Q: How does a small helical binder grip a surface made largely of loops, where exposed backbone and polar side chains are already well served by water? The target is archaeal 50S ribosomal protein L30, and the binder is a 71-residue minibinder.

Target: MSKLVAVKVRGSIDANQKVKKTLQTLGLEKKNQARVMEDTDSNKGNMQQAKDYIAYGEVSDDFAEEIGEVGETVSLSPPSGGFKSTKRQYHQGGSLGNRDDMESLLKKMN

Starting binder: SELEREYDRFVNDFHAEHYKPLVRQFIRAAGVEEPTDDQKFDLEEEINRSPEYRELLRRFDAAEAEWFRAQ

Folding the sequences together gives this model.
Amino acid sequence: MSKLVAVKVRGSIDANQKVKKTLQTLGLEKKNQARVMEDTDSNKGNMQQAKDYIAYGEVSDDFAEEIGEVGETVSLSPPSGGFKSTKRQYHQGGSLGNRDDMESLLKKMN
Amino acid sequence: SELEREYDRFVNDFHAEHYKPLVRQFIRAAGVEEPTDDQKFDLEEEINRSPEYRELLRRFDAAEAEWFRAQ
């Protein structure tokens, strides 16, 4: 079984009101905040709506329990070694968007 | 869909008319010409706490409700 985790990676001062509302709904307003959520299509859609400001992806249930309770926003440390570009999507060599390595990223943010 | 595209235009128009000027106001008040990424995080937090932004949120909610009623 899996959960979704999202992390606020990029400042959203320039985001439009739709995206800012989505970030508020996700509970991700400050740098390096993270939130564990149920792995639903609705939560994936909200994360995709904010993809230019967050890193997100699936993690195992056991890993998610180490991050926090479902629905709880927690503050993480900056990743050891830093983020790659915070202005590019993961698939383009950056840090943003849907990632298949979220557990690896989150381990660096203890 | 055409309705989703029209909604996105409404959102972008509101952003340009109301939110962008608010951001410029806060940048000018901070005395920075081109804020760094860290300064942008700090400014965003300041804006989010401001009464001006709370009023902007009220205006957005009202404008959105009016937009939906007109559909």

A: It has to replace that water with well-placed polar partners and cover whatever nonpolar surface is available. All structures and effects here are computed, and none has been confirmed by experiment. Each round makes an edit to the working design, the best binder predicted so far.

Q: Binder Y53, in helix 3, hydrogen-bonds to target Q17. I claim Y53W gives a better predicted binder than the starting design. Agree or disagree?

A: Disagree; it is predicted to bind far worse. Tryptophan rests against target Q17 and K20 without that hydrogen bond. Binder E44 gains a salt bridge to target K8, but bonds to target N16 and the I13 backbone disappear. The larger ring may shift the binder's seating.

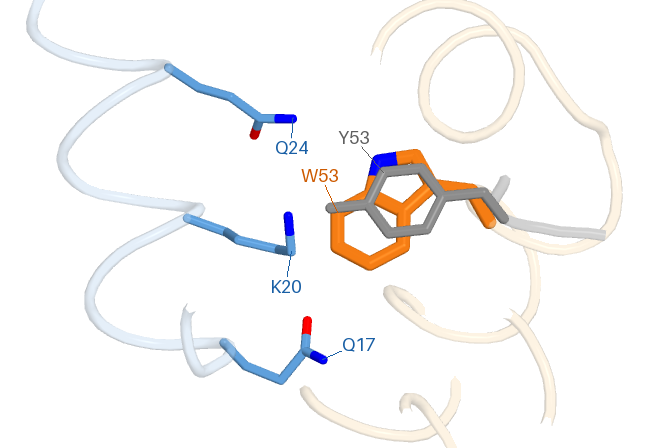
Y53W beside target Q17, K20 and Q24, with the old side chain gray, the new one orange and target residues blue. These views use one predicted model apiece and draw its polar contacts as dashes; some don't hold up in repeat predictions, and the text doesn't count them.

Q: Binder H15, in helix 1, lies against target N16. Does H15F improve predicted affinity over the working design?

A: No, predicted affinity is far poorer. No reliable bound arrangement emerges, so contacts cannot explain it. Phenylalanine lacks histidine's ring nitrogens, which may matter beside a polar loop.

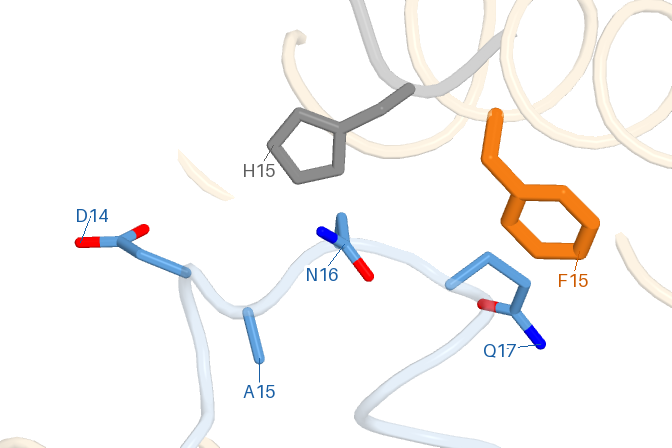
H15F with target D14, A15, N16 and Q17.

Q: In helix 2, binder E45 touches target K30. Can E45F be regarded as beneficial in the model?

A: No, it is detrimental. Phenylalanine still touches K30, and new polar links form to target K8 and K20, but binder N12 loses its hydrogen bond to target N16. An acid plausibly suits this lysine-rich neighborhood better than an exposed ring.

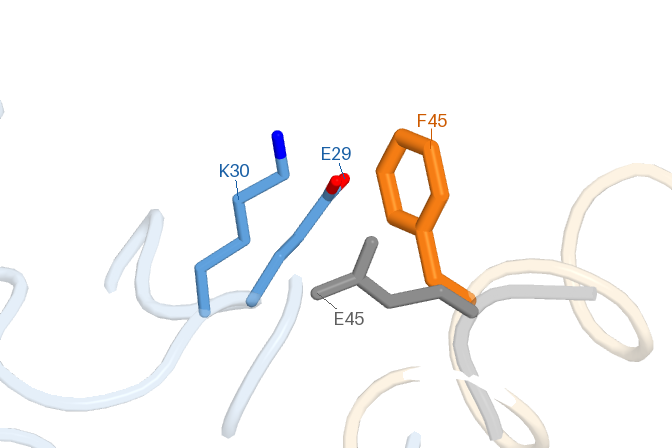
E45F with target E29 and K30.

Q: Binder D8, in helix 1, forms a salt bridge with target K18. Is it correct that D8R is predicted to outperform the working design?

A: Incorrect; it underperforms. Arginine finds no lasting partner, and binder N12 again lets go of target N16. Replacing attraction to K18 with repulsion probably loosens this end of the helix.

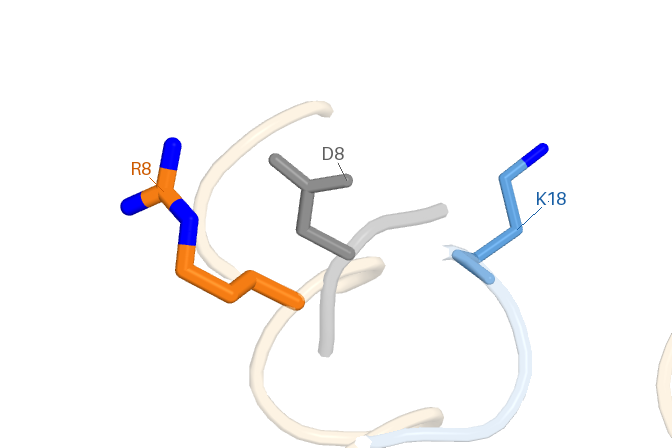
D8R with target K18.

Q: Binder F60, in helix 3, rests on target Q17. Is F60Q harmful or helpful to predicted binding?

A: Very harmful, apparently. The complex has no dependable predicted pose. Glutamine could in principle hydrogen-bond to Q17, but the flat ring may provide support that a flexible amide cannot.

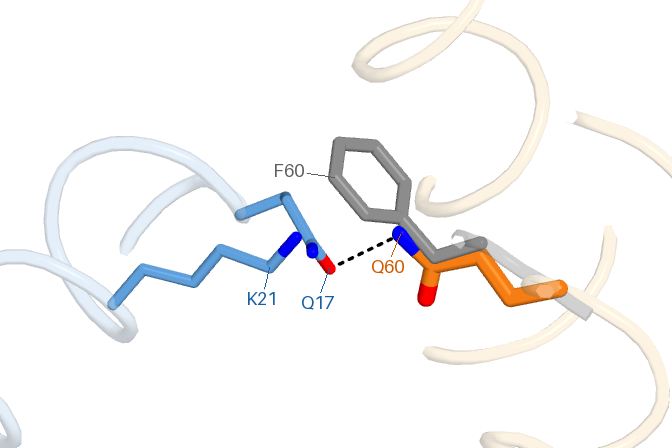
F60Q with target Q17 and K21.

Q: Binder E44, in helix 2, nestles against target S12 and I13, hydrogen-bonding to their backbone and the S12 side chain, and pairs with target K20. My claim is that E44N binds better in the model. Do you agree?

A: I disagree; it is predicted to bind worse. Asparagine hydrogen-bonds to S12 and K20 and touches I13, but the backbone bonds and salt bridge are gone. A neutral amide is likely a weaker partner for this loop than a carboxylate.

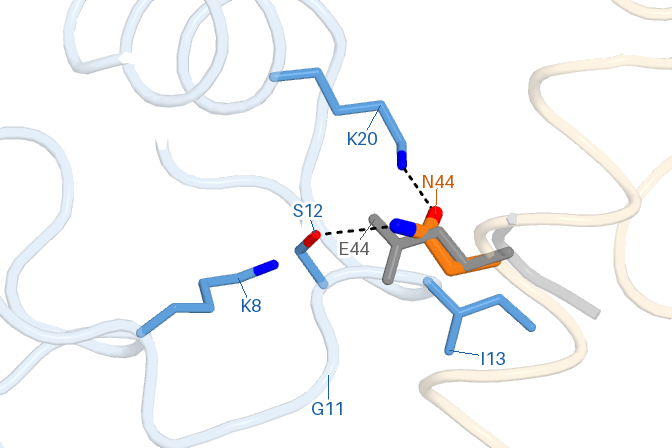
E44N with target K8, G11, S12, I13 and K20.

Q: Binder D38, also in helix 2, makes a salt bridge with target K31. Does D38S give better predicted affinity?

A: No, about equal affinity. Serine has no consistent target contact, so the bridge seems dispensable, perhaps because water competes well for those charges.

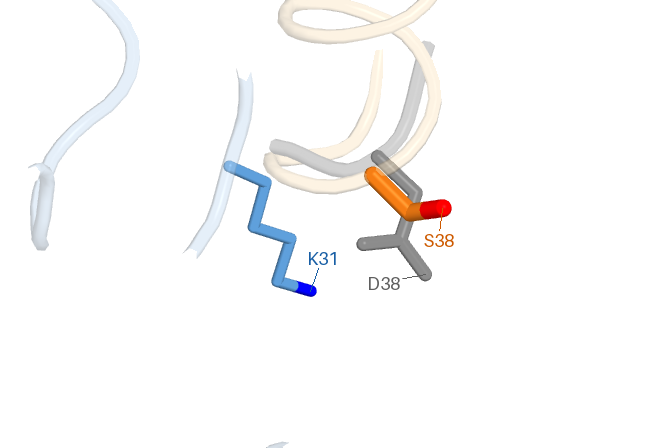
D38S with target K31.

Q: Binder L43, in helix 2, only grazes target I13. Is L43E predicted to benefit engagement of the target?

A: No, it is strongly detrimental. Glutamate grazes I13 too, and the bond from binder N12 to target N16 is lost. These contacts hardly explain so large a drop; leucine may help hold the binder's own helices in place.

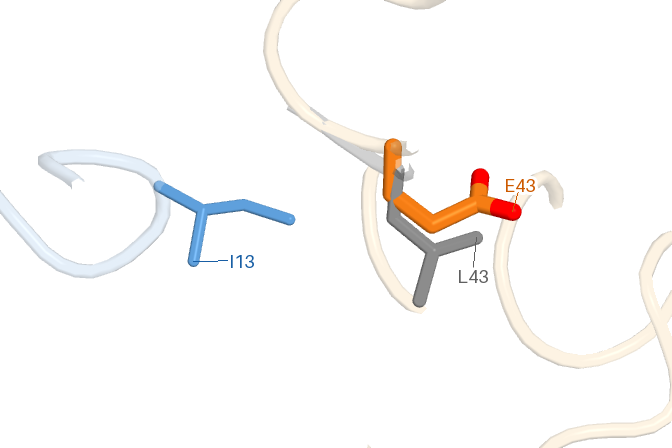
L43E with target I13.

Q: Binder Y19, in helix 1, lies against target I13 and K20, hydrogen-bonding to the I13 backbone and to K20. Would it be correct to expect Y19W to outperform the working design?

A: Incorrect; it is predicted to fall far behind. Tryptophan keeps the packing and the backbone bond but loses the bond to K20. Tyrosine's hydroxyl can both donate and accept, whereas the indole NH only donates, which may explain part of the loss.

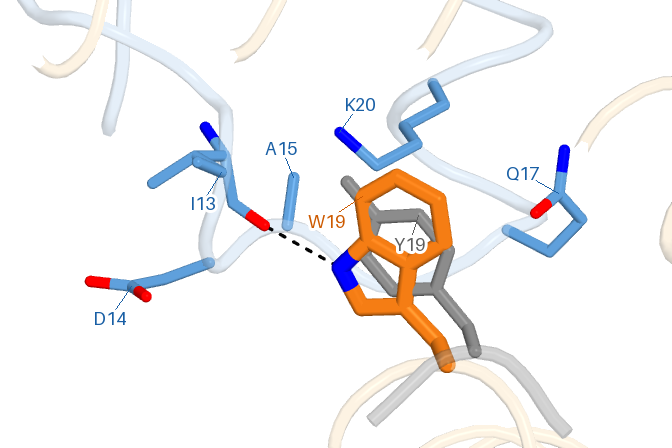
Y19W with target I13, D14, A15, Q17 and K20.

Q: Back to binder F60 and its contact with target Q17. Does the model find F60I harmful or helpful?

A: Very harmful, apparently. Isoleucine still touches Q17, so merely keeping a contact is not enough. With both glutamine and isoleucine faring badly, the position seems to need the ring's size and shape.

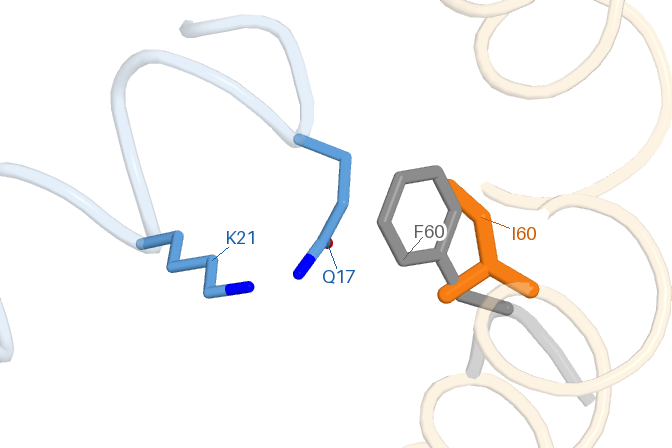
F60I with target Q17 and K21.

Q: Binder I47, in helix 2, sits against target I13. Suppose I claim I47T is the better predicted binder. Agree or disagree?

A: Disagree; it binds worse in the model. Threonine only brushes I13. Binder E44 gains a bridge to target K8 but loses the I13 backbone, and binder Y53 loses its bond to target Q17. The smaller, polar side chain probably covers I13 less well.

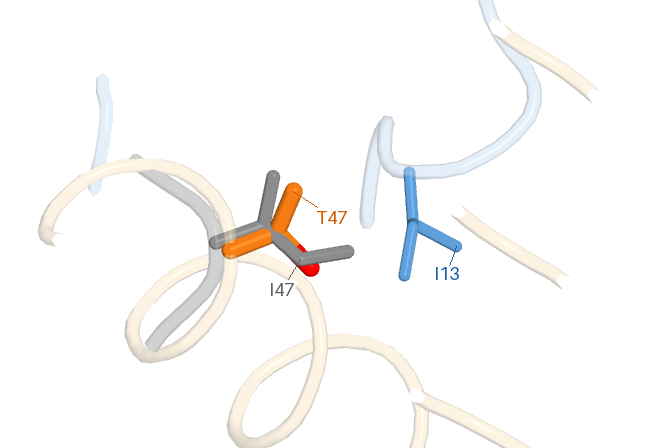
I47T with target I13.

Q: Binder E44 still holds target S12, I13 and K20. Does E44D give better predicted affinity than the working design?

A: Yes, better affinity, and E44D is carried forward. Aspartate keeps the hydrogen bonds to S12 and the loop backbone, fits against target G11 and S12, and bridges to target K8 instead of K20. Binder F41 now reaches target V9, while binder K40 comes near the like-charged target R10. Since asparagine is similarly short yet fared worse, the gain likely needs both the charge and the shorter reach.

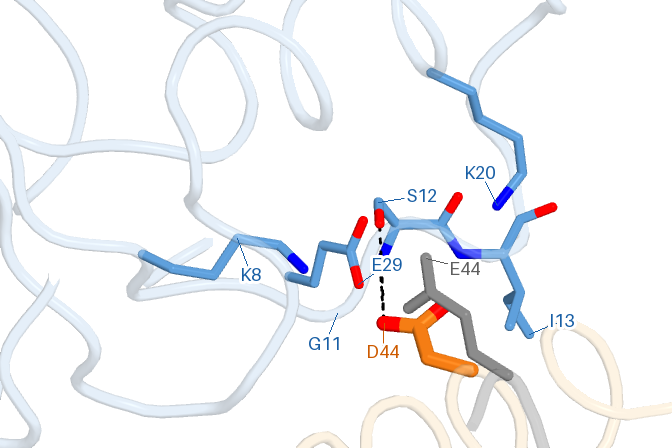
E44D with target K8, G11, S12, I13, K20 and E29.

Q: Binder D44 now links target K8 with the loop from G11 to I13. Can D44S be considered beneficial in the predictions?

A: No, it is severely detrimental. Serine merely touches I13, giving up the salt bridge and hydrogen bonds. A new bond from binder H15 to the target D14 backbone does not compensate. This again suggests that the loop wants a carboxylate.

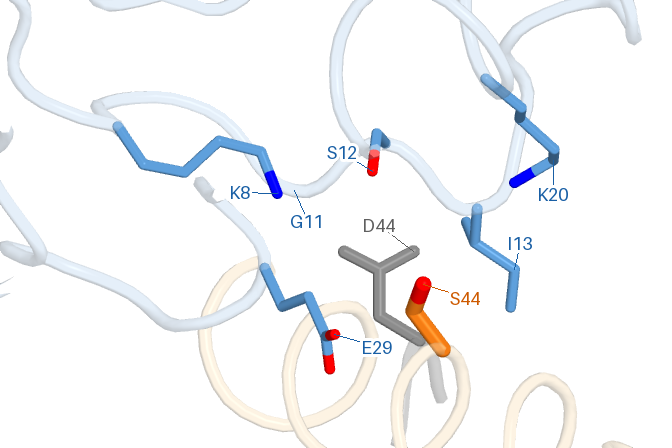
D44S with target K8, G11, S12, I13, K20 and E29.

Q: Binder F41, in helix 2, spreads across target K8, V9, R10, G11, K30 and K31. Is it correct that F41D outperforms the working design in the model?

A: Incorrect; it underperforms by a wide margin. Aspartate bonds to the G11 backbone and pairs with K31, and salt bridges appear to target K20, K30 and K87. But the broad packing vanishes, along with helix 1 contacts to target N16 and binder D37's bond to target T86. Added ion pairs apparently cannot replace the ring.

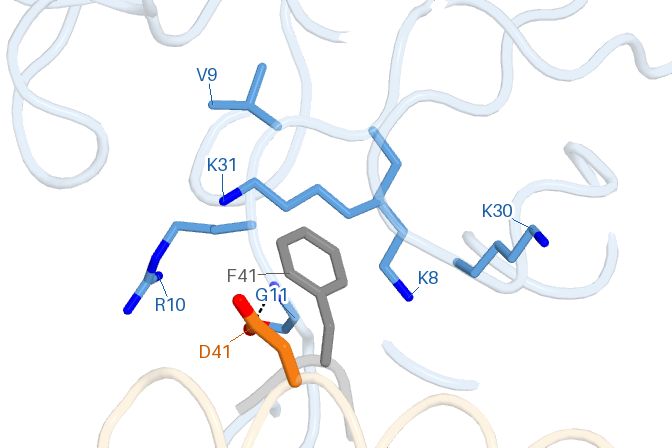
F41D with target K8, V9, R10, G11, K30 and K31.

Q: Binder D38 is still paired with target K31. Is D38E predicted to be harmful or helpful?

A: Neither, apparently. Glutamate keeps the bridge and leans on K31, while binder D37 trades target T86 for K87. Together with the serine result, this suggests a tolerant position.

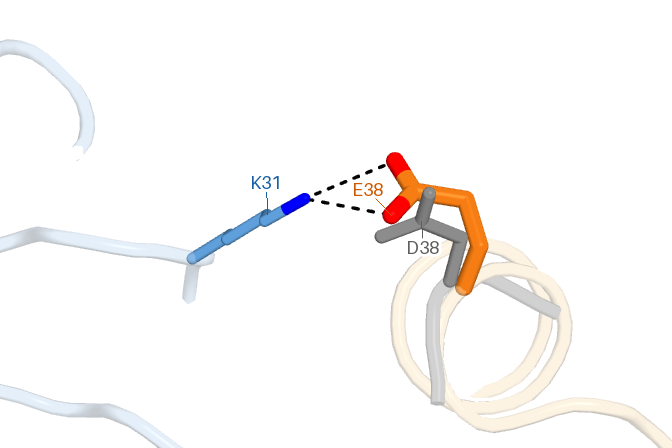
D38E with target K31.

Q: Binder K40, in helix 2, touches target I13 and bridges to target D14, but sits near the positive target R10. I claim K40E improves predicted binding. Agree or disagree?

A: Disagree; it is about equal. Glutamate gives up those contacts and pairs with target K87, and binder H15 bonds to the D14 backbone. Relief from repulsion and the new bonds may simply offset what is lost.

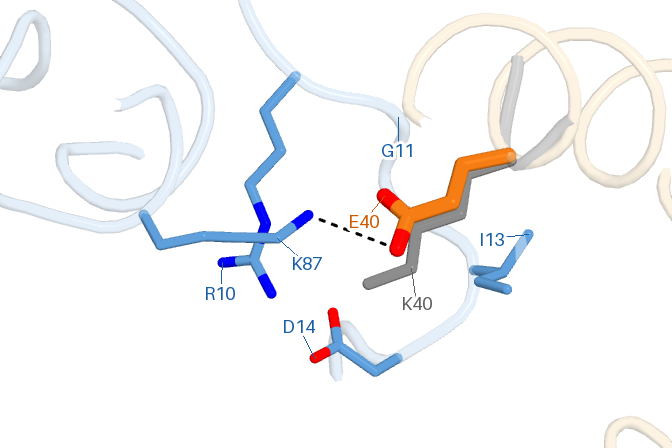
K40E with target R10, G11, I13, D14 and K87.

Q: In the working design, binder L43 now rests against target I13. Does L43I raise the expected affinity?

A: No, expected affinity is far poorer. Isoleucine still meets I13, and new links form to target K20, but hydrogen bonds to target N16 and T86 are lost. As glutamate also fared badly, leucine's particular shape may matter; branching near the backbone could disturb the helix packing.

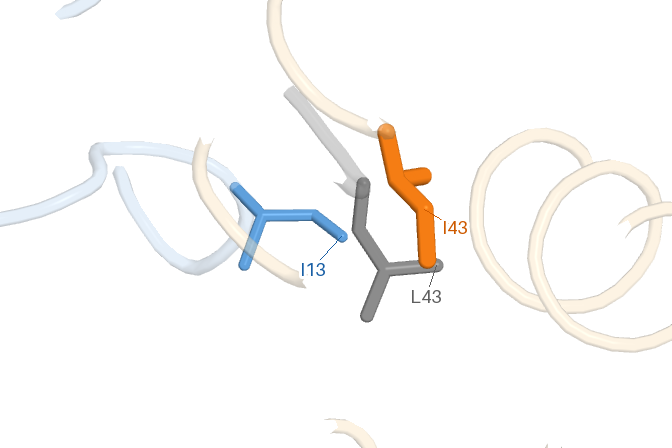
L43I with target I13.

Q: Binder F41 still covers target K8 through G11, plus K30 and K31. Is F41L beneficial for predicted engagement?

A: No, it is strongly detrimental. Leucine reaches only R10, G11 and K31, and helix 1 loses contacts with target N16 and Q17. As with aspartate, new salt bridges elsewhere do not rescue it. The broad aromatic face seems to matter beyond hydrophobicity alone.

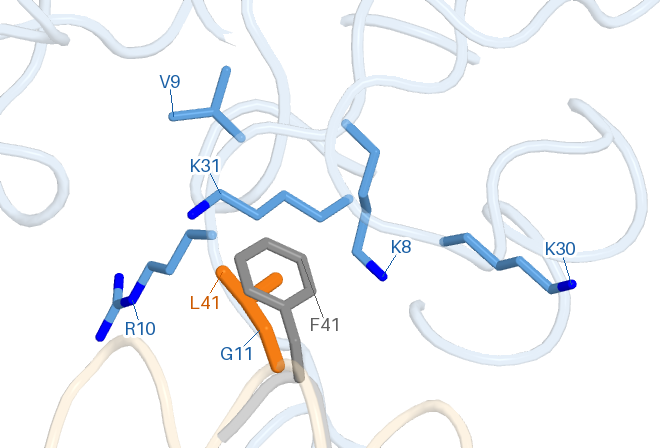
F41L with target K8, V9, R10, G11, K30 and K31.

Q: Binder K40 remains against target I13, paired with D14 and close to R10. Is it correct that K40R is predicted to outperform the working design?

A: Correct; it outperforms it and is kept. Arginine retains the D14 bridge, lies along R10, G11 and I13, and hydrogen-bonds to the G11 backbone. Binder H15 bonds to the D14 backbone, while binder F41 loses target K30. The like charge remains nearby, and charge reversal was neutral, so the gain probably comes from the flat guanidinium group's packing and hydrogen bonding.

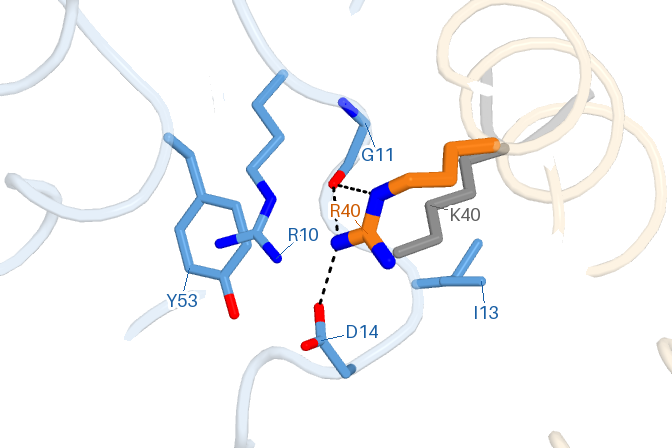
K40R with target R10, G11, I13, D14 and Y53.

Q: Which design is best overall?

A: The one carrying K40R+E44D. It is predicted to bind far better than the start, with a confidently modelled interface.

Final binder: SELEREYDRFVNDFHAEHYKPLVRQFIRAAGVEEPTDDQRFDLDEEINRSPEYRELLRRFDAAEAEWFRAQ

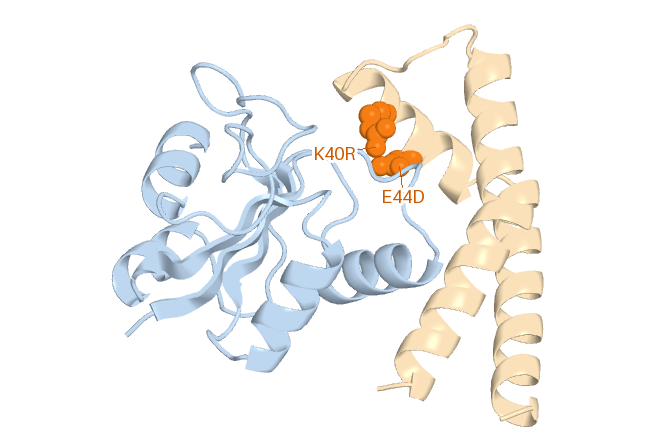
The final complex, with the target pale blue, the binder pale orange and the changed side chains as orange spheres.

Q: What does this target want from a binder?

A: The predictions favor a close fit to the target stretch from K8 to K20. On binder helix 2, that means a short carboxylate at 44 for the loop backbone and K8, arginine at 40 for G11 and D14, and phenylalanine at 41 for broad coverage. Binder L43, I47 and Y19 surround target I13, with Y19 also bonding to its backbone and to K20. Binder H15 meets target N16, Y53 and F60 hold target Q17, and acids at 8 and 45 suit target K18 and K30. Position 38 appears flexible.

The predictions disfavor neutral side chains at 44, a positive charge at 8, tryptophan in place of the interface tyrosines, and trading ring or hydrophobic packing for polar groups. Even leucine to isoleucine at 43 is costly, and extra salt bridges are a poor guide to predicted binding when the fit around the loop suffers.